Designing an antibody against a Myb/SANT-like protein

How does an antibody grip a helical surface where small hydrophobic side chains lie among glutamines, histidines and lysines? It has to cover the greasy parts without leaving polar groups stranded, cut off from water and lacking a partner. The site in question belongs to Myb/SANT-like DNA-binding domain-containing protein 3, from Pleocyemata.

Target sequence: MAEYGEGAEGRRKWFIPYEKKVLTALIEQHKDVVECKKRDGASNREKEKVWEVIAAQFSAHPSTQARTSRELRRCWENMKARAKKALDR

Starting antibody Fv: VH: QVQLQESGPGLVKPSETLSLTCTVSGYSNTFLVSWNWIRQPFGKGLEWMGYIDDNGRTNFNPSLKNRVTISRDTSKNQFSLKLSSVTAADTAVYYCARSFLGLNFDYWGQGTTVTVSS VL: DIQMTQSPSSLSASVGDRVTITCRASQDIKKWLNWYQQKPGKAPKLLIYYASTLESGVPSRFSGSGSGTDYTFTISSLQPEDIATYFCQQSYSIPVTFGGGTKLEIK

The two are predicted to dock like this:
């Protein structure tokens, strides 16, 4: 359940495909906040709170390496950019 | 939306096995989902009984002393509870519930009352 | 097992009052604490997860806070439809455990 993996020592630089699958599932659960287009201060604070929850959920998974909210958010932005590039071809 | 519905007998005799089924309907992506049984004796708090996850792995509350079995039938979108050797102390409302990564119970069935009586 | 001590066990308040319920864990649960509302004859409904995050569709008068072992649930202005029993629940370790509940009544 809330099982903490040993993710601190020997951390991988990049995400493996399973970790991206986990991240995608977490984002889908929080999609209405994560993908909100509003840019006001209240909306940005709510997004930050949700990314902290996603980071906690991701890091609790036994098959994932612990990651910060910043790392996961960056991973998500890169995944979106790659998907958009593939679509434009 | 995901919907859960418990079914099974409302009356079970002491020493017999309680058997319940939860039917899951609506959109049912099972990735990272755990399917739980939670019970509530009348006038008392909630007790988590165990789960089965999307890989078929189970975990049970040790307080139930290996009397619990949880299984799933993915072809029918169902999961089931068996509780052996029941006593009057097992009289409760039984809920099935979904959790995501085992962290919070976001969907619950309506609950079904099971009475253990001679 | 992680014991969840919830207080008070019952509470009577007037419409418009600020209501506070507390939950204490027997060890640090790292904000893995949820709050549920249960109306008579109904299943529990998730209100707040990870100590302070509102579930989608939950009115903003509900809030949660806390860290470590001490957690607080607040209704900023009590409404008649808030009559229910409220439970905390930790998901830090197996077995998942719940607080004893707080029965909330309107004066």
């Amino acid at each position: 359940m809330a099982e903490y993996g040993e993710g601190a020592e020997g951390r991988r630089k990049w995400f493996i495909p399973y970790e991206k699958k986990v991240l995608t599932a977490l984002i889908e659960q929080h999609k209405d906040v994560v993908e909100c287009k509003k840019r006001d201060g209240a909306s940005n604070r709510e997004k930050e709170k949700v990314w902290e929850v996603i980071a906690a959920q991701f890091s609790a998974h036994p098959s994932t390496q612990a990651r910060t909210s910043r790392e996961l958010r960056r991973c998500w932005e890169n995944m979106k950019a790659r998907a958009k590039k593939a679509l434009d071809r | 939306q995901v919907q859960l519905q418990e079914s099974g007998p409302g009356l079970v005799k002491p020493s017999e096995t309680l058997s319940l089924t939860c039917t899951v309907s609506g959109y049912s992506n099972t990735f990272l989902v755990s399917w739980n049984w939670i019970r509530q004796p009348f006038g008392k708090g909630l007790e988590w009984m165990g789960y089965i996850d999307d890989n078929g792995r189970t975990n049970f509350n040790p307080s139930l002393k290996n009397r619990v079995t949880i299984s799933r039938d993915t072809s029918k979108n169902q999961f089931s509870l068996k509780l052996s050797s029941v006593t009057a102390a097992d009289t409760a409302v039984y809920y099935c519930a979904r959790s995501f990564l085992g962290l919070n119970f976001d969907y619950w069935g309506q609950g079904t009352t099971v009475t253990v009586s001679s | 097992d992680i014991q969840m001590t919830q207080s008070p066990s019952s509470l009577s308040a007037s419409v418009g009052d600020r209501v506070t319920i507390t939950c204490r864990a027997s060890q640090d649960i790292k904000k893995w604490l949820n709050w549920y509302q249960q109306k008579p004859g109904k299943a529990p409904k998730l209100l707040i997860y990870y100590a302070s995050t509102l579930e989608s569709g939950v009115p903003s008068r509900f809030s949660g806070s806390g860290s470590g072992t001490d957690y607080t649930f607040t209704i900023s202005s009590l409404q008649p439809e808030d009559i229910a029993t409220y439970f905390c629940q930790q998901s830090y370790s197996i077995p998942v455990t719940f607080g004893g509940g707080t029965k909330l009544e309107i004066k």

Every structure and outcome here is a computed prediction, and none comes from an experiment. H: and L: mark the antibody's heavy and light chains, each numbered sequentially, while target residues have no prefix. Each candidate is made from the best design so far, the parent, and compared with it.

At the start, H:Phe31, H:Leu32 and H:Phe100 cover the helical stretch from Tyr18 to Gln29. H:Leu101, H:Leu103, L:Trp32 and L:Tyr50 meet a second stretch, from Val53 to His61. L:Tyr49 spans the two, hydrogen bonding to His30 and resting on Val53.

Q: What happens with H:Leu101Phe/L:Lys30Ser?

A: Predicted binding is much weaker. The leucine lies against Gln57 and His61, whereas L:Lys30 has no lasting contact. The candidate cannot be placed reliably on the target, so neither mutation can be singled out, and the starting design stays.

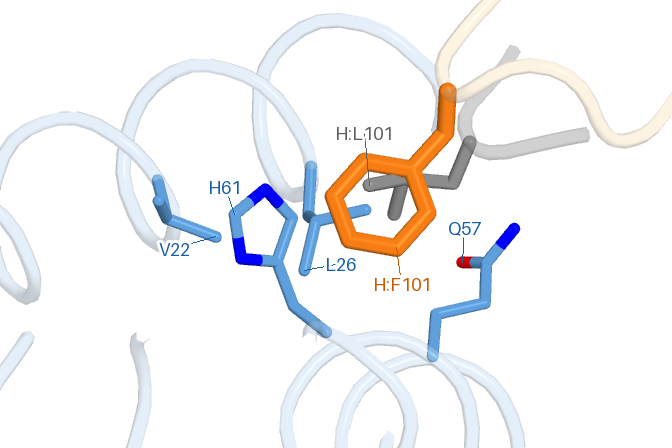
H:Leu101Phe beside Val22, Leu26, Gln57 and His61, with the old side chain gray, the new one orange and target residues blue. Throughout, dashed lines are the polar contacts of just the one model drawn; the discussion ignores those that don't recur across predictions.

Q: How does H:Phe31Val/L:Ile94Pro fare?

A: The modelled interface deteriorates badly, leaving no dependable pose. H:Phe31 spreads over Tyr18, Lys21, Val22 and Ala25, a patch that valine is probably too small to cover. L:Ile94 makes no steady contact, but proline could reshape its loop.

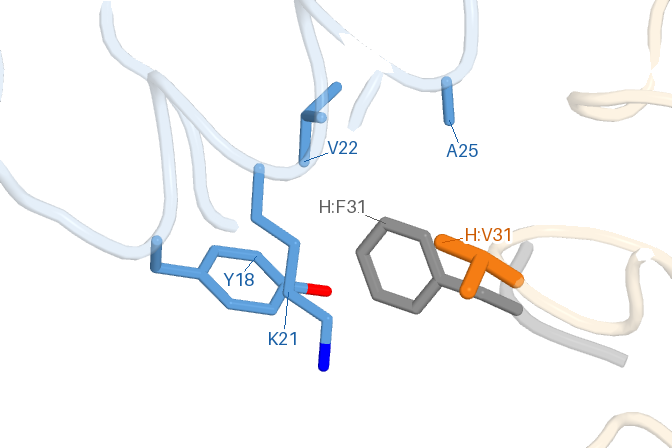
H:Phe31Val, overlaid on the parent's pose, with Tyr18, Lys21, Val22 and Ala25.

Q: And L:Lys30Asp/L:Ile94Leu?

A: The pair is predicted to be very harmful. Neither original residue holds the target, so contacts do not explain why the pose becomes uncertain. Reversing the charge at L:30 is one possible cause.

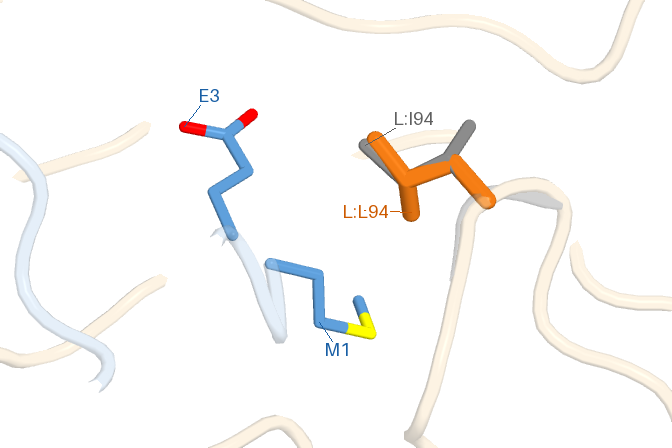
L:Ile94Leu, overlaid on the parent's pose, with Met1 and Glu3.

Q: What comes of H:Leu101Phe/H:Gly102Leu/L:Ser52Asp?

A: Predicted binding is stronger, and this becomes the parent. H:Phe101 keeps Gln57 and His61, reaches Ala60 and adds a backbone hydrogen bond with Gln57. H:Leu102 grazes Ala60, where glycine had no steady contact, and L:Asp52 turns a faint touch on Lys49 into a backbone hydrogen bond. Meanwhile H:Leu32 loses its packing on Val22, and H:Leu103 on Gln57.

A broader ring and an acid near lysine both make chemical sense, though the credit cannot be divided. Since H:Leu101Phe also appears in the first candidate, suspicion there shifts toward L:Lys30Ser.

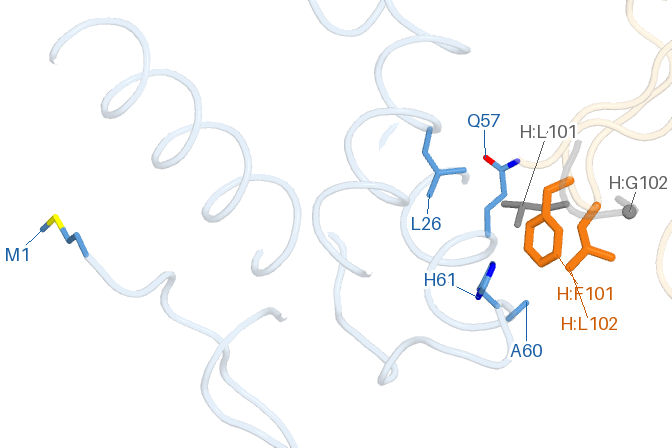
H:Leu101Phe/H:Gly102Leu with Leu26, Gln57, Ala60 and His61.

Q: What should we expect from H:Arg98Gln/L:Thr53Gln?

A: Predicted binding is sharply reduced, with no trustworthy pose. In the parent, H:Arg98 hydrogen bonds to Gln29, and L:Thr53 skims Lys49, Val50 and Val53. Glutamine may be too short for the first role or too long for the second.

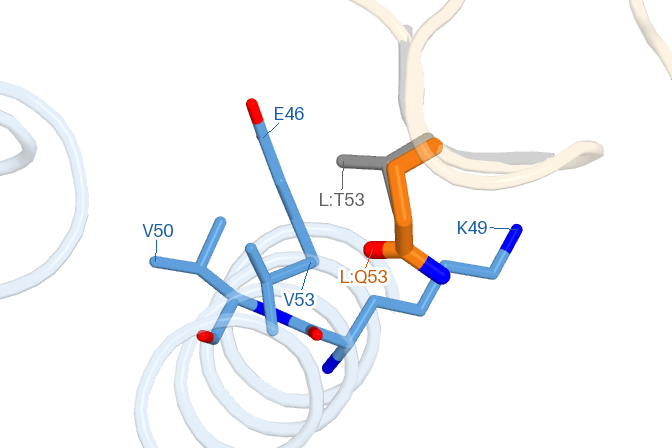
L:Thr53Gln, overlaid on the parent's pose, with Glu46, Lys49, Val50 and Val53.

Q: How about L:Thr53Val/L:Ile94Asn?

A: The modelled interface improves, and both mutations are kept. L:Val53 skims the same residues as threonine, and L:Asn94, like isoleucine, has no regular partner. Trading a hydroxyl for a methyl may suit the target's Val50 and Val53, but the contacts show no clear cause.

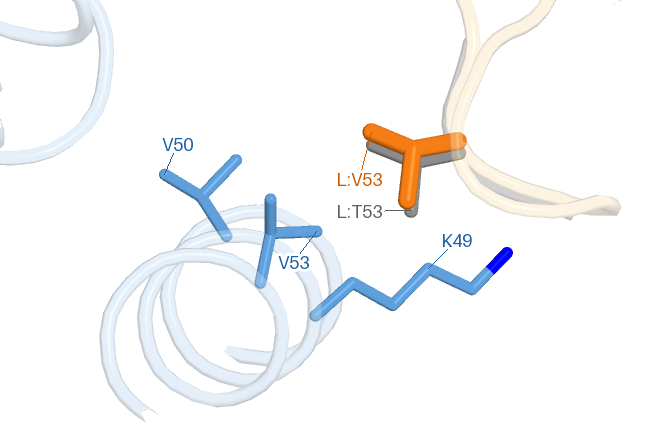
L:Thr53Val beside Lys49, Val50 and Val53.

Q: What does H:Phe101Tyr/L:Tyr50Ala/L:Asp52Gly do?

A: It makes predicted binding far weaker. H:Tyr101 retains Gln57 and His61 and adds hydrogen bonds to the backbone of Ala60 and His61. However, L:Ala50 no longer reaches Ala56, L:Gly52 loses the bond with Lys49, and L:Tyr49 comes off Val53. The light-chain losses plausibly outweigh any gain from the new hydroxyl.

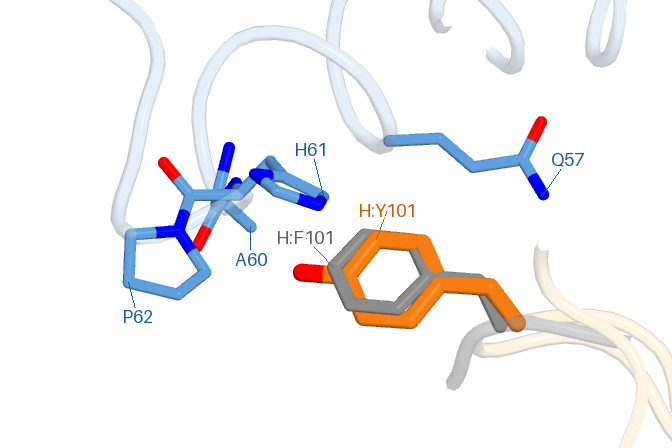
H:Phe101Tyr with Gln57, Ala60, His61 and Pro62.

Q: Where does H:Leu102Tyr/H:Asp106Tyr/L:Val53Ile lead?

A: The modelled interface deteriorates severely, and the pose is uncertain. H:Asp106 hydrogen bonds to Gln29 in the parent, while the other two residues only brush the target. Losing that carboxylate may matter, as may crowding, since all three replacements are larger.

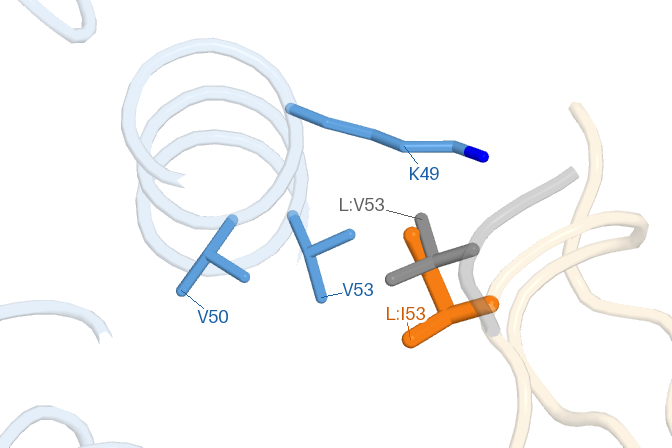
L:Val53Ile beside Lys49, Val50 and Val53.

Q: What follows from H:Phe31Glu/H:Arg98Phe/H:Phe101Leu?

A: Predicted binding is greatly reduced, and no reliable pose emerges. The candidate puts a charge where a ring covered Tyr18 and Val22, removes the arginine bonded to Gln29, and shrinks the side chain on Ala60 and His61. Any of these could be costly.

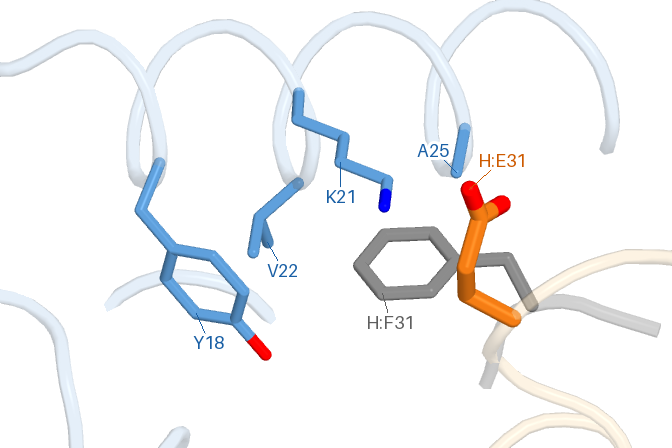
H:Phe31Glu, overlaid on the parent's pose, with Tyr18, Lys21, Val22 and Ala25.

Q: And H:Phe100Leu/H:Phe101Arg?

A: This is predicted to be strongly harmful. H:Leu100 keeps Gln29 but loses Ala25 and Leu26, and H:Arg101 retains only His61. The bonds from H:Arg98 and H:Asp106 to Gln29 vanish, as does the packing of L:Trp32 on Gln57. New contacts elsewhere, with Leu26, Glu52 and Lys49, suggest that the antibody shifts without these rings.

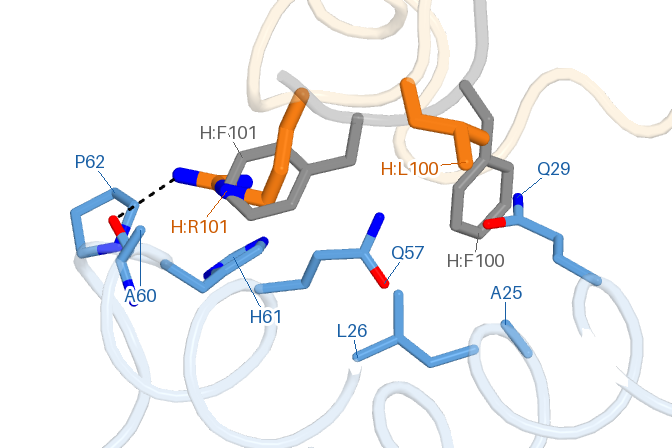
H:Phe100Leu/H:Phe101Arg with Ala25, Leu26, Gln29, Gln57, Ala60 and His61.

Q: How does H:Asp106Gly/L:Tyr50Leu compare with the parent?

A: Its predicted binding is much weaker, and its placement is unclear. Glycine has no side chain to offer Gln29, and leucine may not cover Val53 and Ala56 as the flat tyrosine does. Either loss could be responsible.

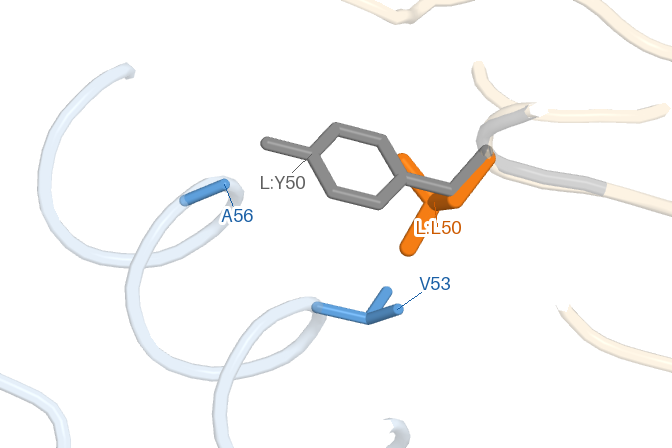
L:Tyr50Leu, overlaid on the parent's pose, with Val53 and Ala56.

Q: What is the effect of H:Phe101Asn/L:Asp52Thr?

A: The modelled interface deteriorates markedly. H:Asn101 merely grazes Leu26, Gln57 and His61, L:Thr52 only brushes Lys49, and both backbone hydrogen bonds are gone. H:Leu32 picks up His61, but a small polar amide seems a poor substitute for the ring.

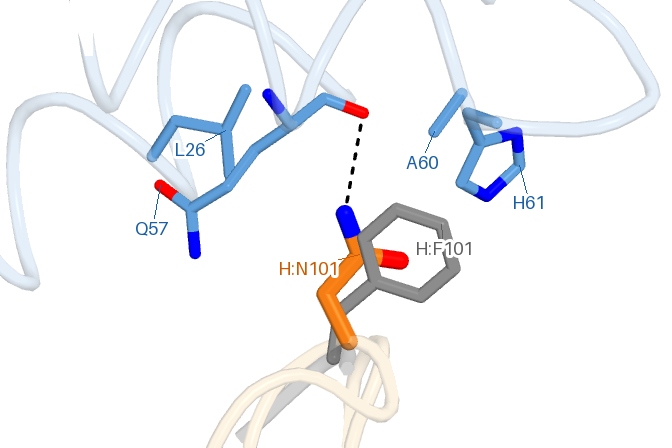
H:Phe101Asn with Leu26, Gln57, Ala60 and His61.

Q: What about H:Ser99Gln alone?

A: Predicted binding is improved, giving a new parent. Neither serine nor glutamine contacts the target steadily, yet H:Leu103 now settles against His30, while L:Tyr49 loses its hydrogen bond to that histidine. The effect is probably indirect, through the shape of the CDR-H3 loop.

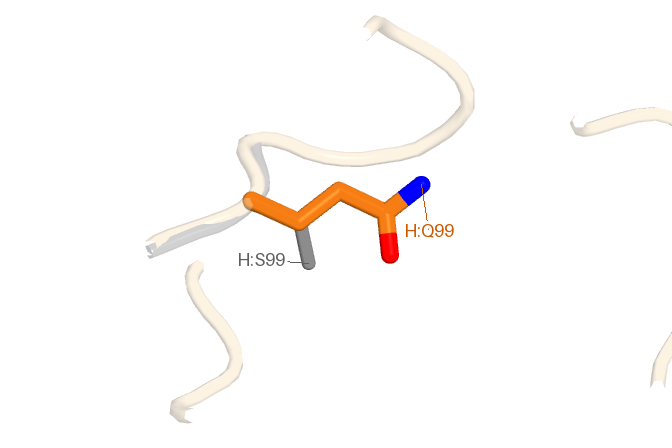
H:Ser99Gln, with no target residue near enough to draw.

Q: How does L:Tyr92Asn/L:Val96Leu turn out?

A: The pair is predicted to be helpful and is carried forward. Both positions lie in CDR-L3 and lack a steady target partner before and after, so contacts leave the gain unexplained.

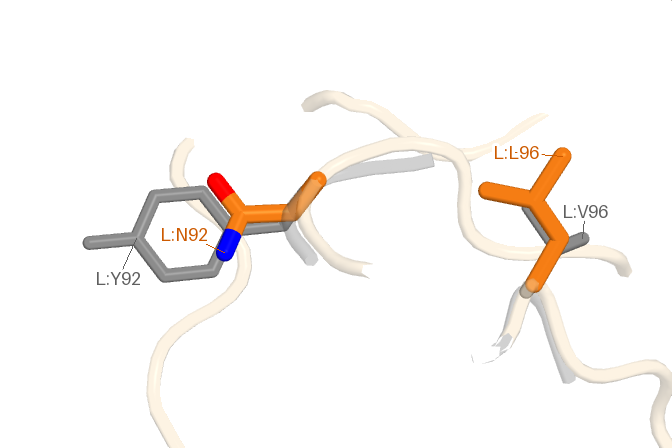
L:Tyr92Asn/L:Val96Leu, with no target residue close enough to show.

Q: What happens with H:Phe100Ile/H:Phe101Pro/L:Val53Lys?

A: Predicted binding falls steeply, and the pose cannot be trusted. The ring on Ala25, Leu26 and Gln29 goes, along with the ring on Gln57, Ala60 and His61. Proline may also distort the loop, and the new lysine may be repelled by Lys49.

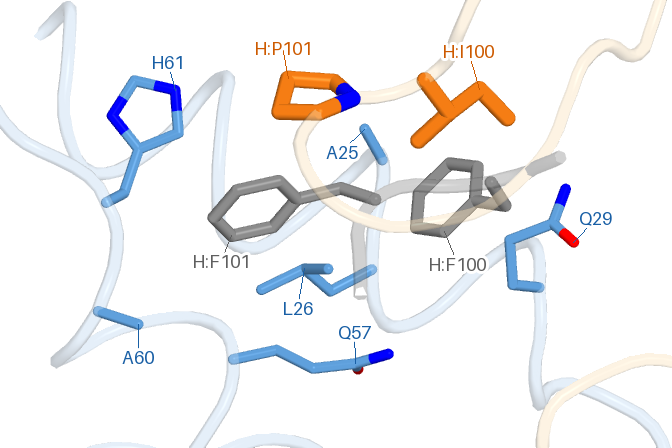
H:Phe100Ile/H:Phe101Pro with Ala25, Leu26, Gln29, Gln57, Ala60 and His61.

Q: What comes of H:Phe31Tyr/H:Leu102Ile/L:Asp52Asn?

A: Predicted binding is essentially unchanged, so the parent stays. H:Tyr31 hydrogen bonds to Tyr18 but packs only against Lys21 and Ala25. H:Ile102 rests on Gln57, as the parent's leucine now does, and L:Asn52 preserves the backbone bond with Lys49, which suggests that this bond needs no charge. H:Phe100 loses Ala25 and H:Leu103 loses His30, so the new bond may offset lost packing.

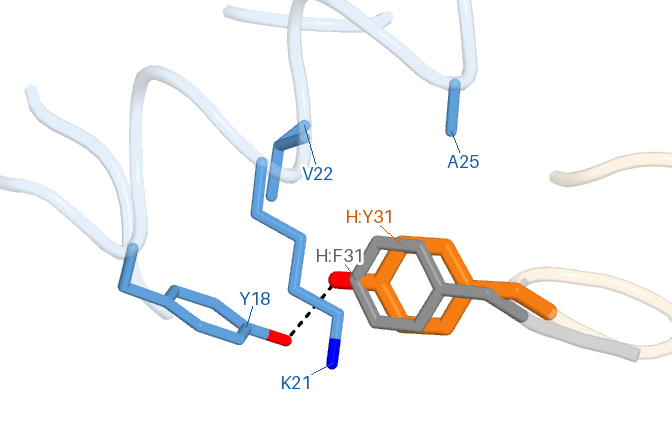
H:Phe31Tyr with Tyr18, Lys21, Val22 and Ala25.

Q: And L:Ser93Ala?

A: It is predicted to be harmless but brings no clear gain, and is not kept. Neither side chain engages the target consistently, so the hydroxyl appears dispensable.

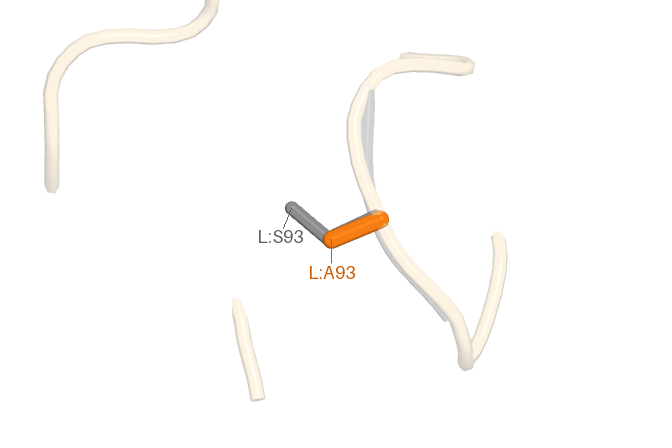
L:Ser93Ala, with no target residue near enough to draw.

The best design carries H:Ser99Gln/H:Leu101Phe/H:Gly102Leu and L:Ser52Asp/L:Thr53Val/L:Tyr92Asn/L:Ile94Asn/L:Val96Leu. Its interface is modelled with confidence, and its predicted binding is far stronger than at the start.

Its sequence: VH: QVQLQESGPGLVKPSETLSLTCTVSGYSNTFLVSWNWIRQPFGKGLEWMGYIDDNGRTNFNPSLKNRVTISRDTSKNQFSLKLSSVTAADTAVYYCARQFFLLNFDYWGQGTTVTVSS VL: DIQMTQSPSSLSASVGDRVTITCRASQDIKKWLNWYQQKPGKAPKLLIYYADVLESGVPSRFSGSGSGTDYTFTISSLQPEDIATYFCQQSNSNPLTFGGGTKLEIK

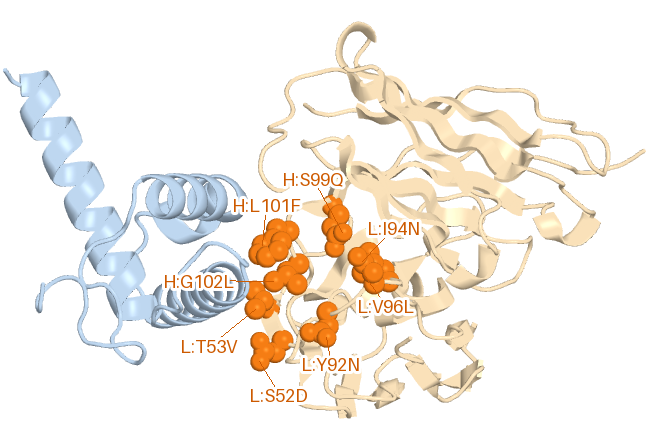
The final complex, with the target pale blue, the antibody pale orange and side chains that differ from the start as orange spheres.

What, then, does this target want? The predictions favor aromatic rings across its helices: H:Phe31 over Tyr18, Lys21, Val22 and Ala25; H:Phe100 on Ala25, Leu26 and Gln29; and H:Phe101 on Gln57, Ala60 and the loop residue His61. L:Trp32, L:Tyr49 and L:Tyr50 extend that cover over His30, Val53, Ala56 and Gln57, with H:Leu102 and H:Leu103 adding aliphatic packing. They also favor polar partners, H:Arg98 and H:Asp106 for Gln29, and a backbone bond between L:52 and Lys49. Tyrosine at H:31, isoleucine at H:102 and asparagine at L:52 are tolerated together.

The predictions disfavor candidates that trade the contacting rings for smaller or charged side chains, remove the partners of Gln29, or replace L:Lys30, although each of those changes comes bundled with others. They also reward some changes outside the direct contacts, most clearly glutamine at H:99, next to the loop residues that carry the interface.